# Fitting a minibinder to an acyl carrier protein

How does a small helical protein hold on to a surface that is both greasy and charged? Our site, on an acyl carrier protein family member from an unclassified Burkholderia, mixes valine, phenylalanine and methionine with several carboxylates and an arginine. Covering nonpolar groups is generally favorable, but taking water away from charged ones has a cost, and a binder must manage both.

Here is the target: MENGIAEKNAFVAKVIGILEHIMAHKELDIHIEPDTPLFDSRILDSVTFVEFITALEVELDVSVPDQKMSTQFFATPAHIGEHFGN

And here is the starting binder, 69 residues long: DIEELKEKIKELKKELEELVDEIEEAAGGSGGKSAIIEYFLNNDIFREFFYKLRELLYEFLKMEKKEKQ

This is the structural model for those sequences.
């Protein structure tokens, strides 16, 4: 096994894929990077936030407990990787 | 019963959008998306609404994933 950085990067890539999938259903062709500010760019709003949380749980088997149900943990895909990555 | 669940989710999403629009209008558009979400999550009634929608979406996505096998 190379190291934890490669696993974290693969997790972040999957996170970006989920976000891009959600945006595609809204007919927005948006390019997302690990440092893209998700709320300031309007990728995440009240509706897409709940859609995204649910997709994380179903697709990536991530657990989002009440104490992590806050926008600060979802600022960028890299932040999501930091707080929810294995 | 997946179509019934899909319609209920669509209805709740519309209600959420209407609530958010009212809050943003009352606040004059200040605060941005994260502030609106934080207000929502810190209010007991709106938080319950958010969690209900999350629960229904979870069921829908699990059913959808199972059928796409």
């Amino acid at each position: 096994m190379e190291n934890g950085i490669a696993e974290k990067n693969a997790f972040v890539a999957k996170v970006i894929g989920i976000l891009e999938h959600i945006m595609a259903h809204k007919e927005l062709d948006i390019h997302i990077e690990p440092d893209t500010p998700l709320f300031d760019s309007r990728i995440l709003d009240s509706v897409t936030f709940v859609e995204f949380i649910t997709a994380l749980e179903v697709e990536l088997d991530v657990s989002v407990p009440d104490q992590k149900m806050s926008t600060q943990f979802f600022a960028t895909p890299a932040h999501i990787g930091e707080h929810f990555g294995n | 019963d997946i179509e019934e669940l899909k319609e209920k989710i669509k209805e709740l999403k519309k209600e959420l959008e209407e609530l958010v629009d009212e809050i943003e209008e009352a606040a004059g558009g200040s605060g941005g998306k994260s502030a609106i979400i934080e207000y929502f999550l810190n209010n007991d009634i709106f938080r319950e609404f958010f969690y209900k929608l999350r629960e229904l979406l979870y069921e829908f996505l699990k059913m959808e994933k199972k059928e796409k096998q």

Every structure and outcome we discuss is computed rather than measured.

The binder has three helices. The first lies near target Val47 and Glu51, the second near target Phe39 and Thr71, and the third runs along target Val50, Thr54 and Val58. Each variant is built on, and compared with, the best design so far, which we call the current lead.

## 1. L16V and F50A

We begin by shrinking two binder side chains. Leu16, in helix 1, touches target Ser46 and Val47, while Phe50, in helix 3, rests against target Phe49, Val50 and Met69. If the binder is given L16V and F50A, it is predicted to bind worse, so we keep the starting design.

Val16 reaches only target Val47, and Ala50 just grazes target Val50. Lost nonpolar contact is the likely cost, though we cannot divide it between the substitutions.

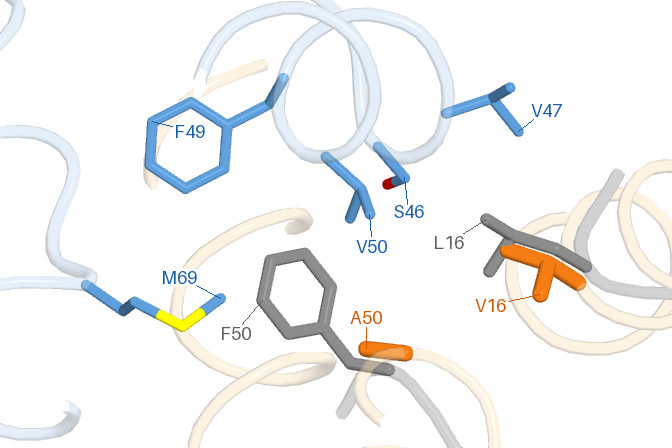
F50A and L16V, with old side chains in gray, new ones in orange, and target Ser46, Val47, Phe49, Val50 and Met69 in blue. Throughout, dashed lines are the polar contacts of just the one model drawn; the text counts only contacts that most of the models share.

## 2. F40I

Binder Phe40, in helix 2, has no lasting contact with the target. Judged against the current lead, F40I confers improved predicted binding, and we carry it forward.

Ile40 only brushes target Ser46, which hardly explains the gain. Elsewhere, binder Arg54 picks up target Val50 and Thr54, while binder Phe50 loses target Met69 and binder Tyr58 loses target Thr54. Perhaps the smaller side chain lets the helices settle differently.

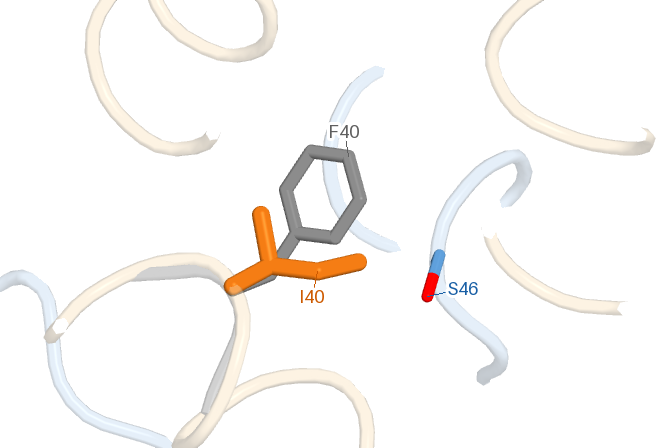
F40I beside target Ser46.

## 3. F46N

Binder Phe46, in helix 3, also makes no consistent contact with the target. Given F46N, the variant is expected to roughly equal the current lead in binding, and we leave the substitution behind.

Asn46 does not engage the target either, and binder Arg54 loses touch with target Val50. The interface apparently has little need for a ring at this position.

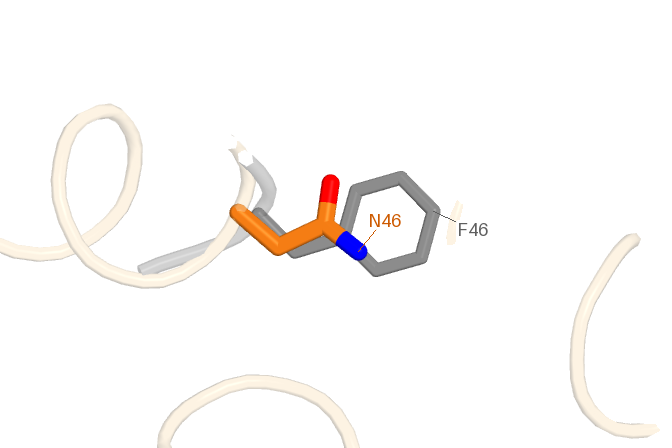
F46N, with no target residue near enough to draw.

## 4. Y51V

Binder Tyr51, in helix 3, hydrogen-bonds to target Asp66 and leans on target Met69. We evaluate Y51V for its effect on binding, and the prediction is unfavorable. The current lead stands.

Val51 holds neither partner, probably because it is short and has no hydroxyl. The change also spreads, with binder Phe50 taking over target Ser46 and Val47 from binder Leu16.

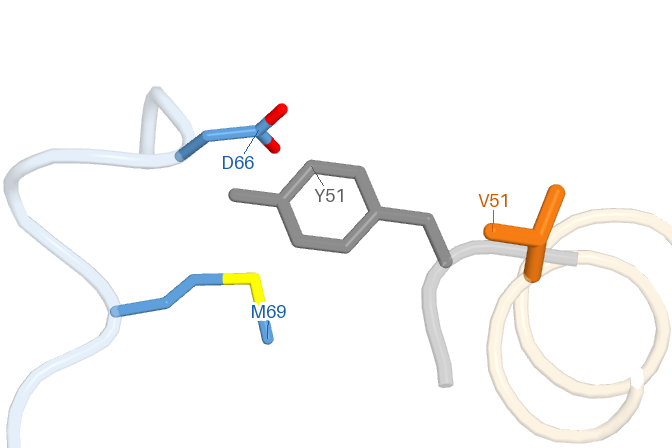
Y51V with target Asp66 and Met69.

## 5. Y51R

Now that tyrosine, the partner of target Asp66 and Met69, becomes a long, positive arginine. For the Y51R variant, the modelled interface binds worse, so Tyr51 stays.

You might imagine a salt bridge to target Asp66, but Arg51 finds no stable contact, and binder Leu16 again comes away from the target. Tyrosine seems to suit this spot because its rigid ring covers the methionine while positioning a hydrogen-bond donor.

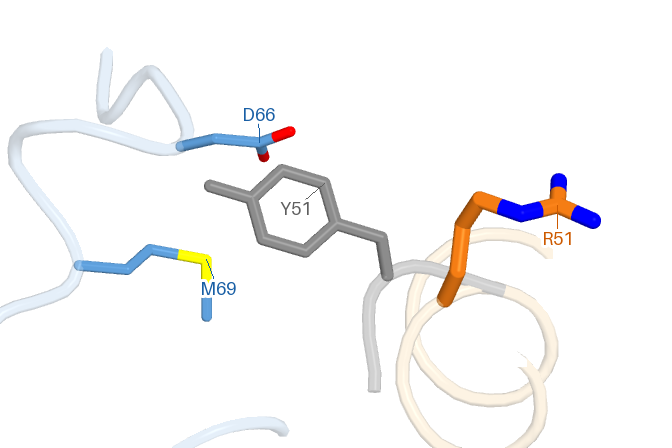
Y51R with target Asp66 and Met69.

## 6. L53N and K62E

In binder helix 3, Leu53 touches target Val50 and Lys62 touches target Val58. After L53N and K62E, the binder is predicted to bind far more loosely, and we keep neither.

The variant cannot be placed reliably on the target, so we have no new contacts to read. A polar asparagine facing a valine is a plausible problem, but the charge reversal could also contribute.

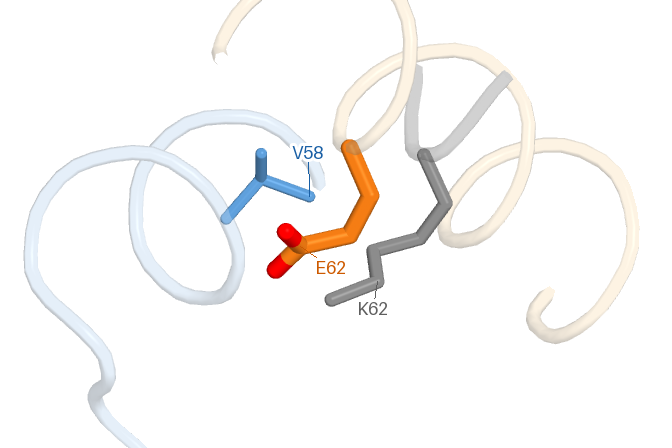
K62E with target Val58.

## 7. F50L and L57I

Binder Phe50 now sits against target Phe49 and Val50, and binder Leu57, two turns along, against target Val50, Glu51 and Thr54. If the binder is given F50L and L57I, it is expected to bind much worse. The current lead is unchanged.

Leu50 trades target Phe49 for Met69, Ile57 loses target Val50, and binder Leu16 disengages. Both substitutions remain hydrophobic, so shape probably matters at one or both positions.

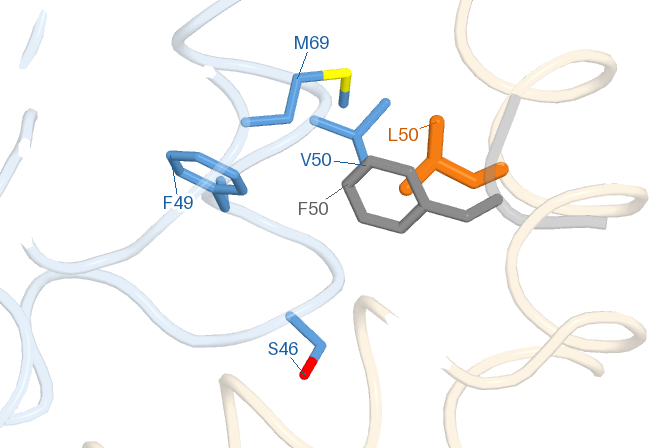
F50L among target Ser46, Phe49, Val50 and Met69.

## 8. R54H

Binder Arg54, in helix 3, lies across target Val50, Thr54 and Met69, forms a salt bridge with target Glu57, and hydrogen-bonds to the backbone of target Val64. Judged against the current lead, R54H confers diminished predicted binding, and we drop it.

His54 touches target Thr54 and hydrogen-bonds to target Glu57, but the salt bridge and the other partners are gone. Histidine is shorter and mostly neutral, so it probably lacks both the reach and the charge.

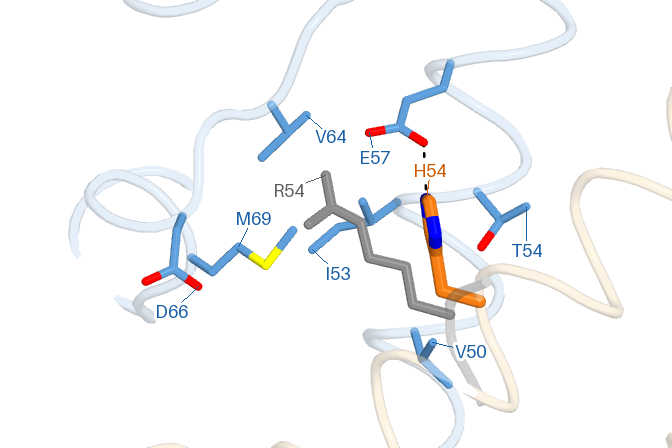
R54H amid target residues including Val50, Thr54, Glu57, Val64 and Met69.

## 9. K13E and R54H

Binder Lys13, in helix 1, touches target Val47 and forms a salt bridge with target Glu51, much as binder Arg54 does with target Glu57. Given K13E and R54H, the variant is expected to fall far short of the current lead, which we retain.

Glu13 still touches target Val47 but puts a negative charge beside target Glu51, and His54 again offers target Glu57 a hydrogen bond without a salt bridge. The loss exceeds that of R54H alone, suggesting that the charge reversal adds its own penalty.

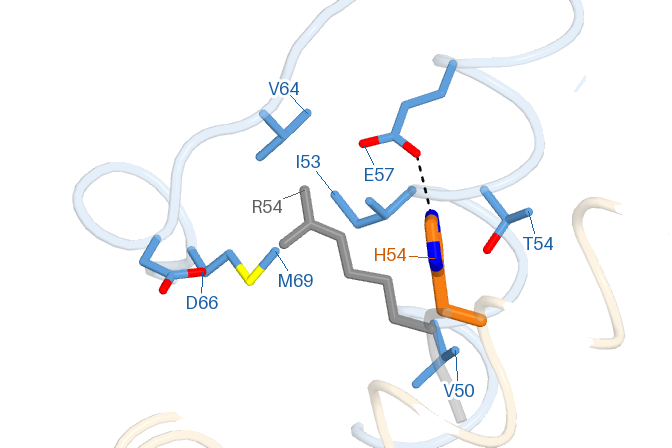
R54H in this variant, with target residues including Thr54, Glu57 and Met69.

## 10. K13L and Y51W

Here leucine replaces binder Lys13, which meets target Val47 and Glu51, and tryptophan replaces binder Tyr51, which meets target Asp66 and Met69. We evaluate K13L with Y51W, and the prediction is strongly unfavorable. Neither is kept.

Leu13 only skims its partners and cannot form a salt bridge. Trp51 touches both of its partners but loses the hydrogen bond. Nonpolar contact seems a poor replacement for these polar links, though neither substitution is tested alone.

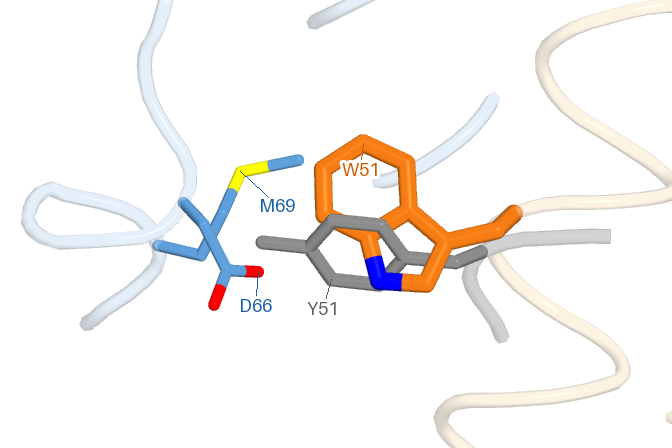
Y51W with target Asp66 and Met69.

## 11. K33E and S34A

In binder helix 2, Lys33 touches target Phe39, Asp45 and the positive Arg42, while Ser34 touches target Phe39 and Thr71. For the variant with K33E and S34A, the modelled interface binds better, and both substitutions join the current lead.

Glu33 lies against target Arg42 and Asp45, and Ala34 keeps the serine's partners. Removing a like charge beside the arginine may help, although no salt bridge appears. Alanine also favors helices and suits a neighboring aromatic ring, so either substitution could be responsible.

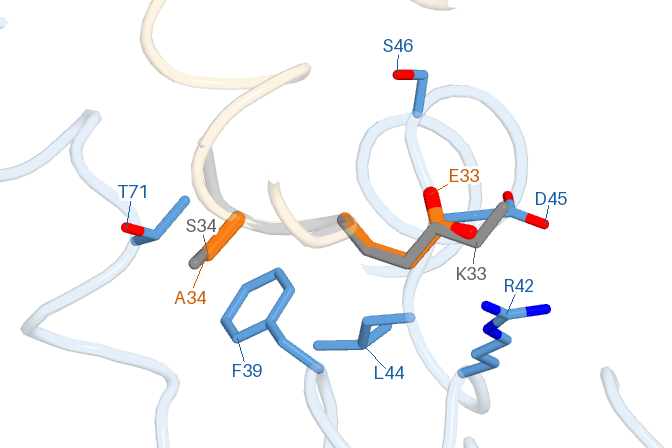
K33E and S34A with target residues including Phe39, Arg42, Asp45 and Thr71.

## 12. I36N

Binder Ile36, also in helix 2, makes only glancing contact with target Ser46. After I36N, the binder is predicted to bind far more loosely, so the isoleucine stays.

Asn36 has no regular target partner, a small change for so large an effect. But other contacts shift: binder Leu16 leaves target Ser46, and binder Glu33 leaves target Asp45. Ile36 may help hold the binder's helices together, a job poorly suited to a polar amide.

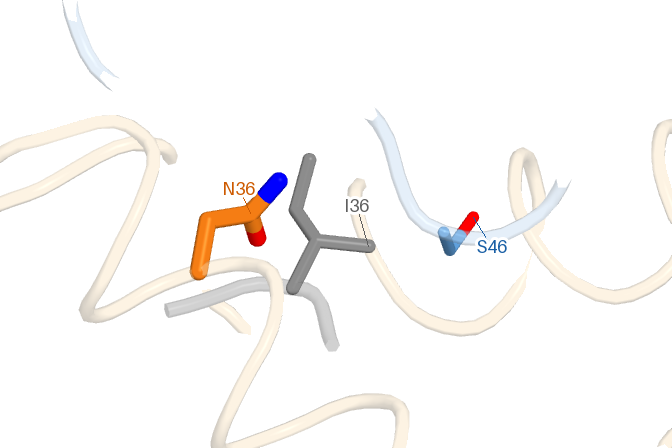
I36N near target Ser46.

## 13. D1S and R54K

Binder Asp1, at the chain's tip, has no lasting target contact. Binder Arg54 now touches target Val50, Ile53, Thr54 and Met69, with its polar links to target Glu57 and the Val64 backbone. If the binder is given D1S and R54K, it is predicted to bind better, and we carry both forward.

Ser1 stays clear of the target. Lys54 gives up target Thr54 and Val64 but keeps the salt bridge and its nonpolar partners. Meanwhile, binder Arg47 gains a salt bridge to target Asp66 and a hydrogen bond to its backbone, and binder Phe50 regains target Met69. The slimmer lysine may make room for its neighbors, though we cannot exclude a contribution from D1S.

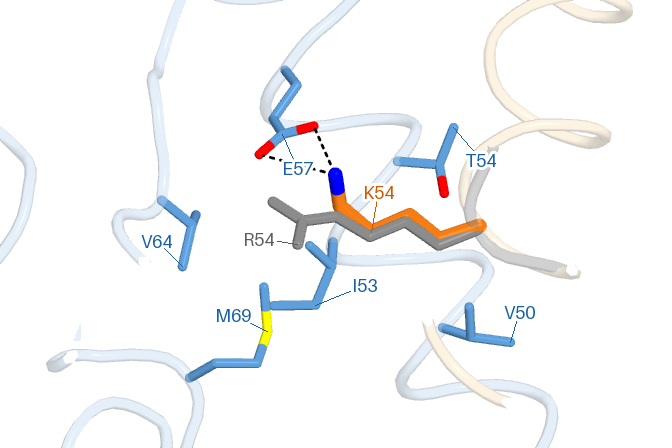
R54K with target Val50, Ile53, Thr54, Glu57, Val64 and Met69.

## 14. V20I

Binder Val20, in helix 1, just reaches target Ser46, and isoleucine adds one carbon. Judged against the current lead, V20I confers diminished predicted binding, and we keep the valine.

Ile20 sits more firmly against target Ser46, while distant binder Lys65 loses its hydrogen bond to the backbone of target Val58. The added bulk might tilt the binder, but the contacts do not settle the cause.

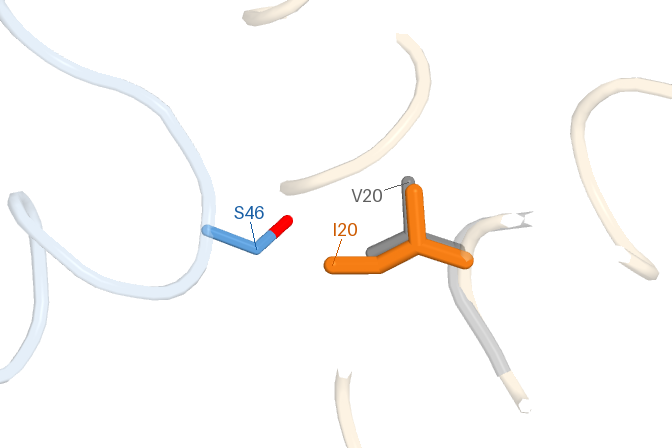
V20I beside target Ser46.

## 15. E33D and K54H

Binder Glu33 now touches target Phe39, Arg42 and Asp45. Binder Lys54 crosses target Val50, Ile53 and Met69 and pairs with target Glu57. Given E33D and K54H, the variant is expected to fall far short of the current lead, and we set it aside.

Asp33 gains a salt bridge to target Arg42 but loses target Phe39. His54 exchanges its salt bridge for a hydrogen bond and its nonpolar partners for target Thr54, while binder Arg47 releases target Asp66. Histidine's earlier showing makes it a likely culprit, and the effect of E33D alone remains unknown.

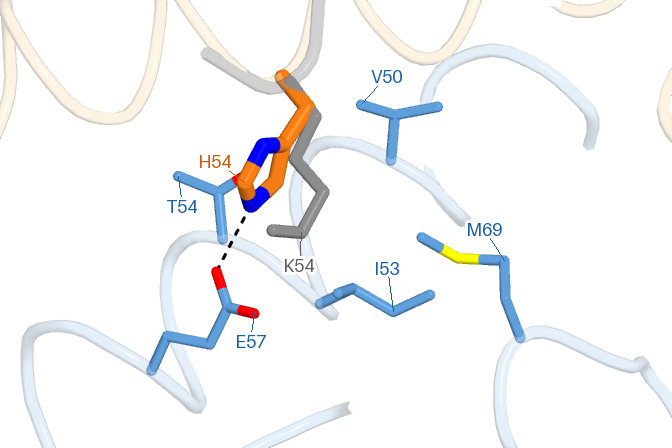
K54H with target Val50, Ile53, Thr54, Glu57 and Met69.

## 16. F50H and Y58A

In binder helix 3, Phe50 covers target Phe49, Val50 and Met69, and Tyr58 covers target Thr54, Glu57 and Val58. We evaluate F50H with Y58A, and the prediction is strongly unfavorable. Both original residues stay.

No trustworthy arrangement of the complex emerges, so we can only reason from chemistry. Making one ring polar and removing the other probably takes away much of this helix's hydrophobic face.

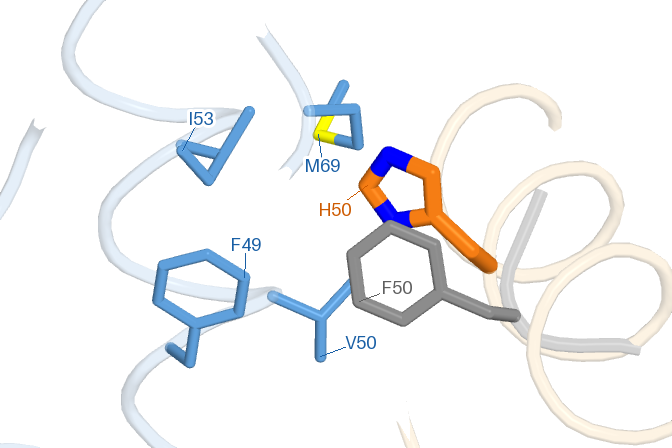
F50H, laid onto the earlier design's pose, with target Phe49, Val50, Ile53 and Met69.

## 17. G32S and N42S

Binder Gly32 lies in a loop and binder Asn42 in helix 2, and neither regularly touches the target. After G32S and N42S, the binder is predicted to bind about as before, so the current lead stays.

Neither serine engages the target, which probably explains why so little changes.

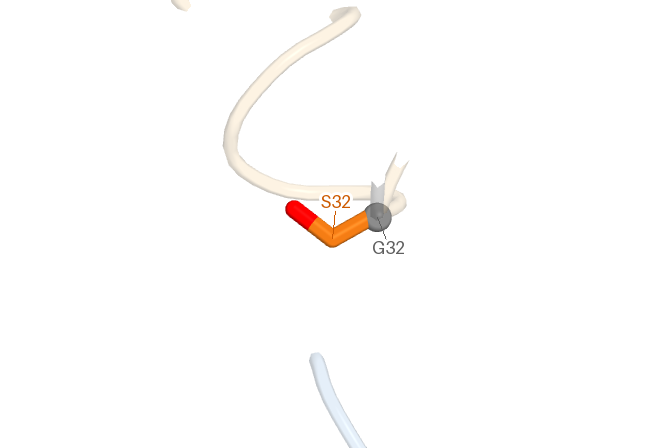
G32S, with no target residue close enough to show.

## What this target wants from a binder

The best design combines D1S, K33E, S34A, F40I and R54K. Its interface is modelled with confidence, and it is predicted to bind far better than the starting design.

Here is its sequence: SIEELKEKIKELKKELEELVDEIEEAAGGSGGEAAIIEYILNNDIFREFFYKLKELLYEFLKMEKKEKQ

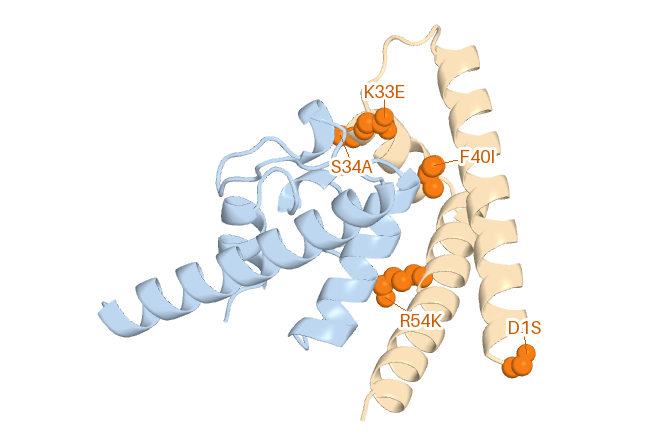
The whole final complex, with the target in pale blue, the binder in pale orange, and side chains that differ from the start as orange spheres.

The predictions favor a closely fitted hydrophobic center. Binder Ile37, Leu41, Phe50, Leu53 and Leu57 cover the patch around target Phe49, Val50 and Met69. Binder Leu16 extends that surface to target Val47, and binder Tyr58 and Leu61 extend it to target Val58. Our evidence here comes from contacts and paired substitutions, so individual contributions are uncertain.

Around that center, they favor long, positive side chains facing the carboxylates: binder Lys13 for target Glu51, binder Arg47 for target Asp66, and binder Lys54 for target Glu57. At binder position 51, they prefer tyrosine, which offers both a ring and a hydrogen bond. Near target Arg42 and Phe39, they prefer binder Glu33 and Ala34, taken together. Just behind the interface, they favor binder Val20, Ile36 and Ile40, even though these scarcely touch the target.

They argue against histidine at binder position 54, a negative charge facing target Glu51, extra bulk at binder position 20, asparagine at binder position 36, and smaller or more polar side chains across the hydrophobic center.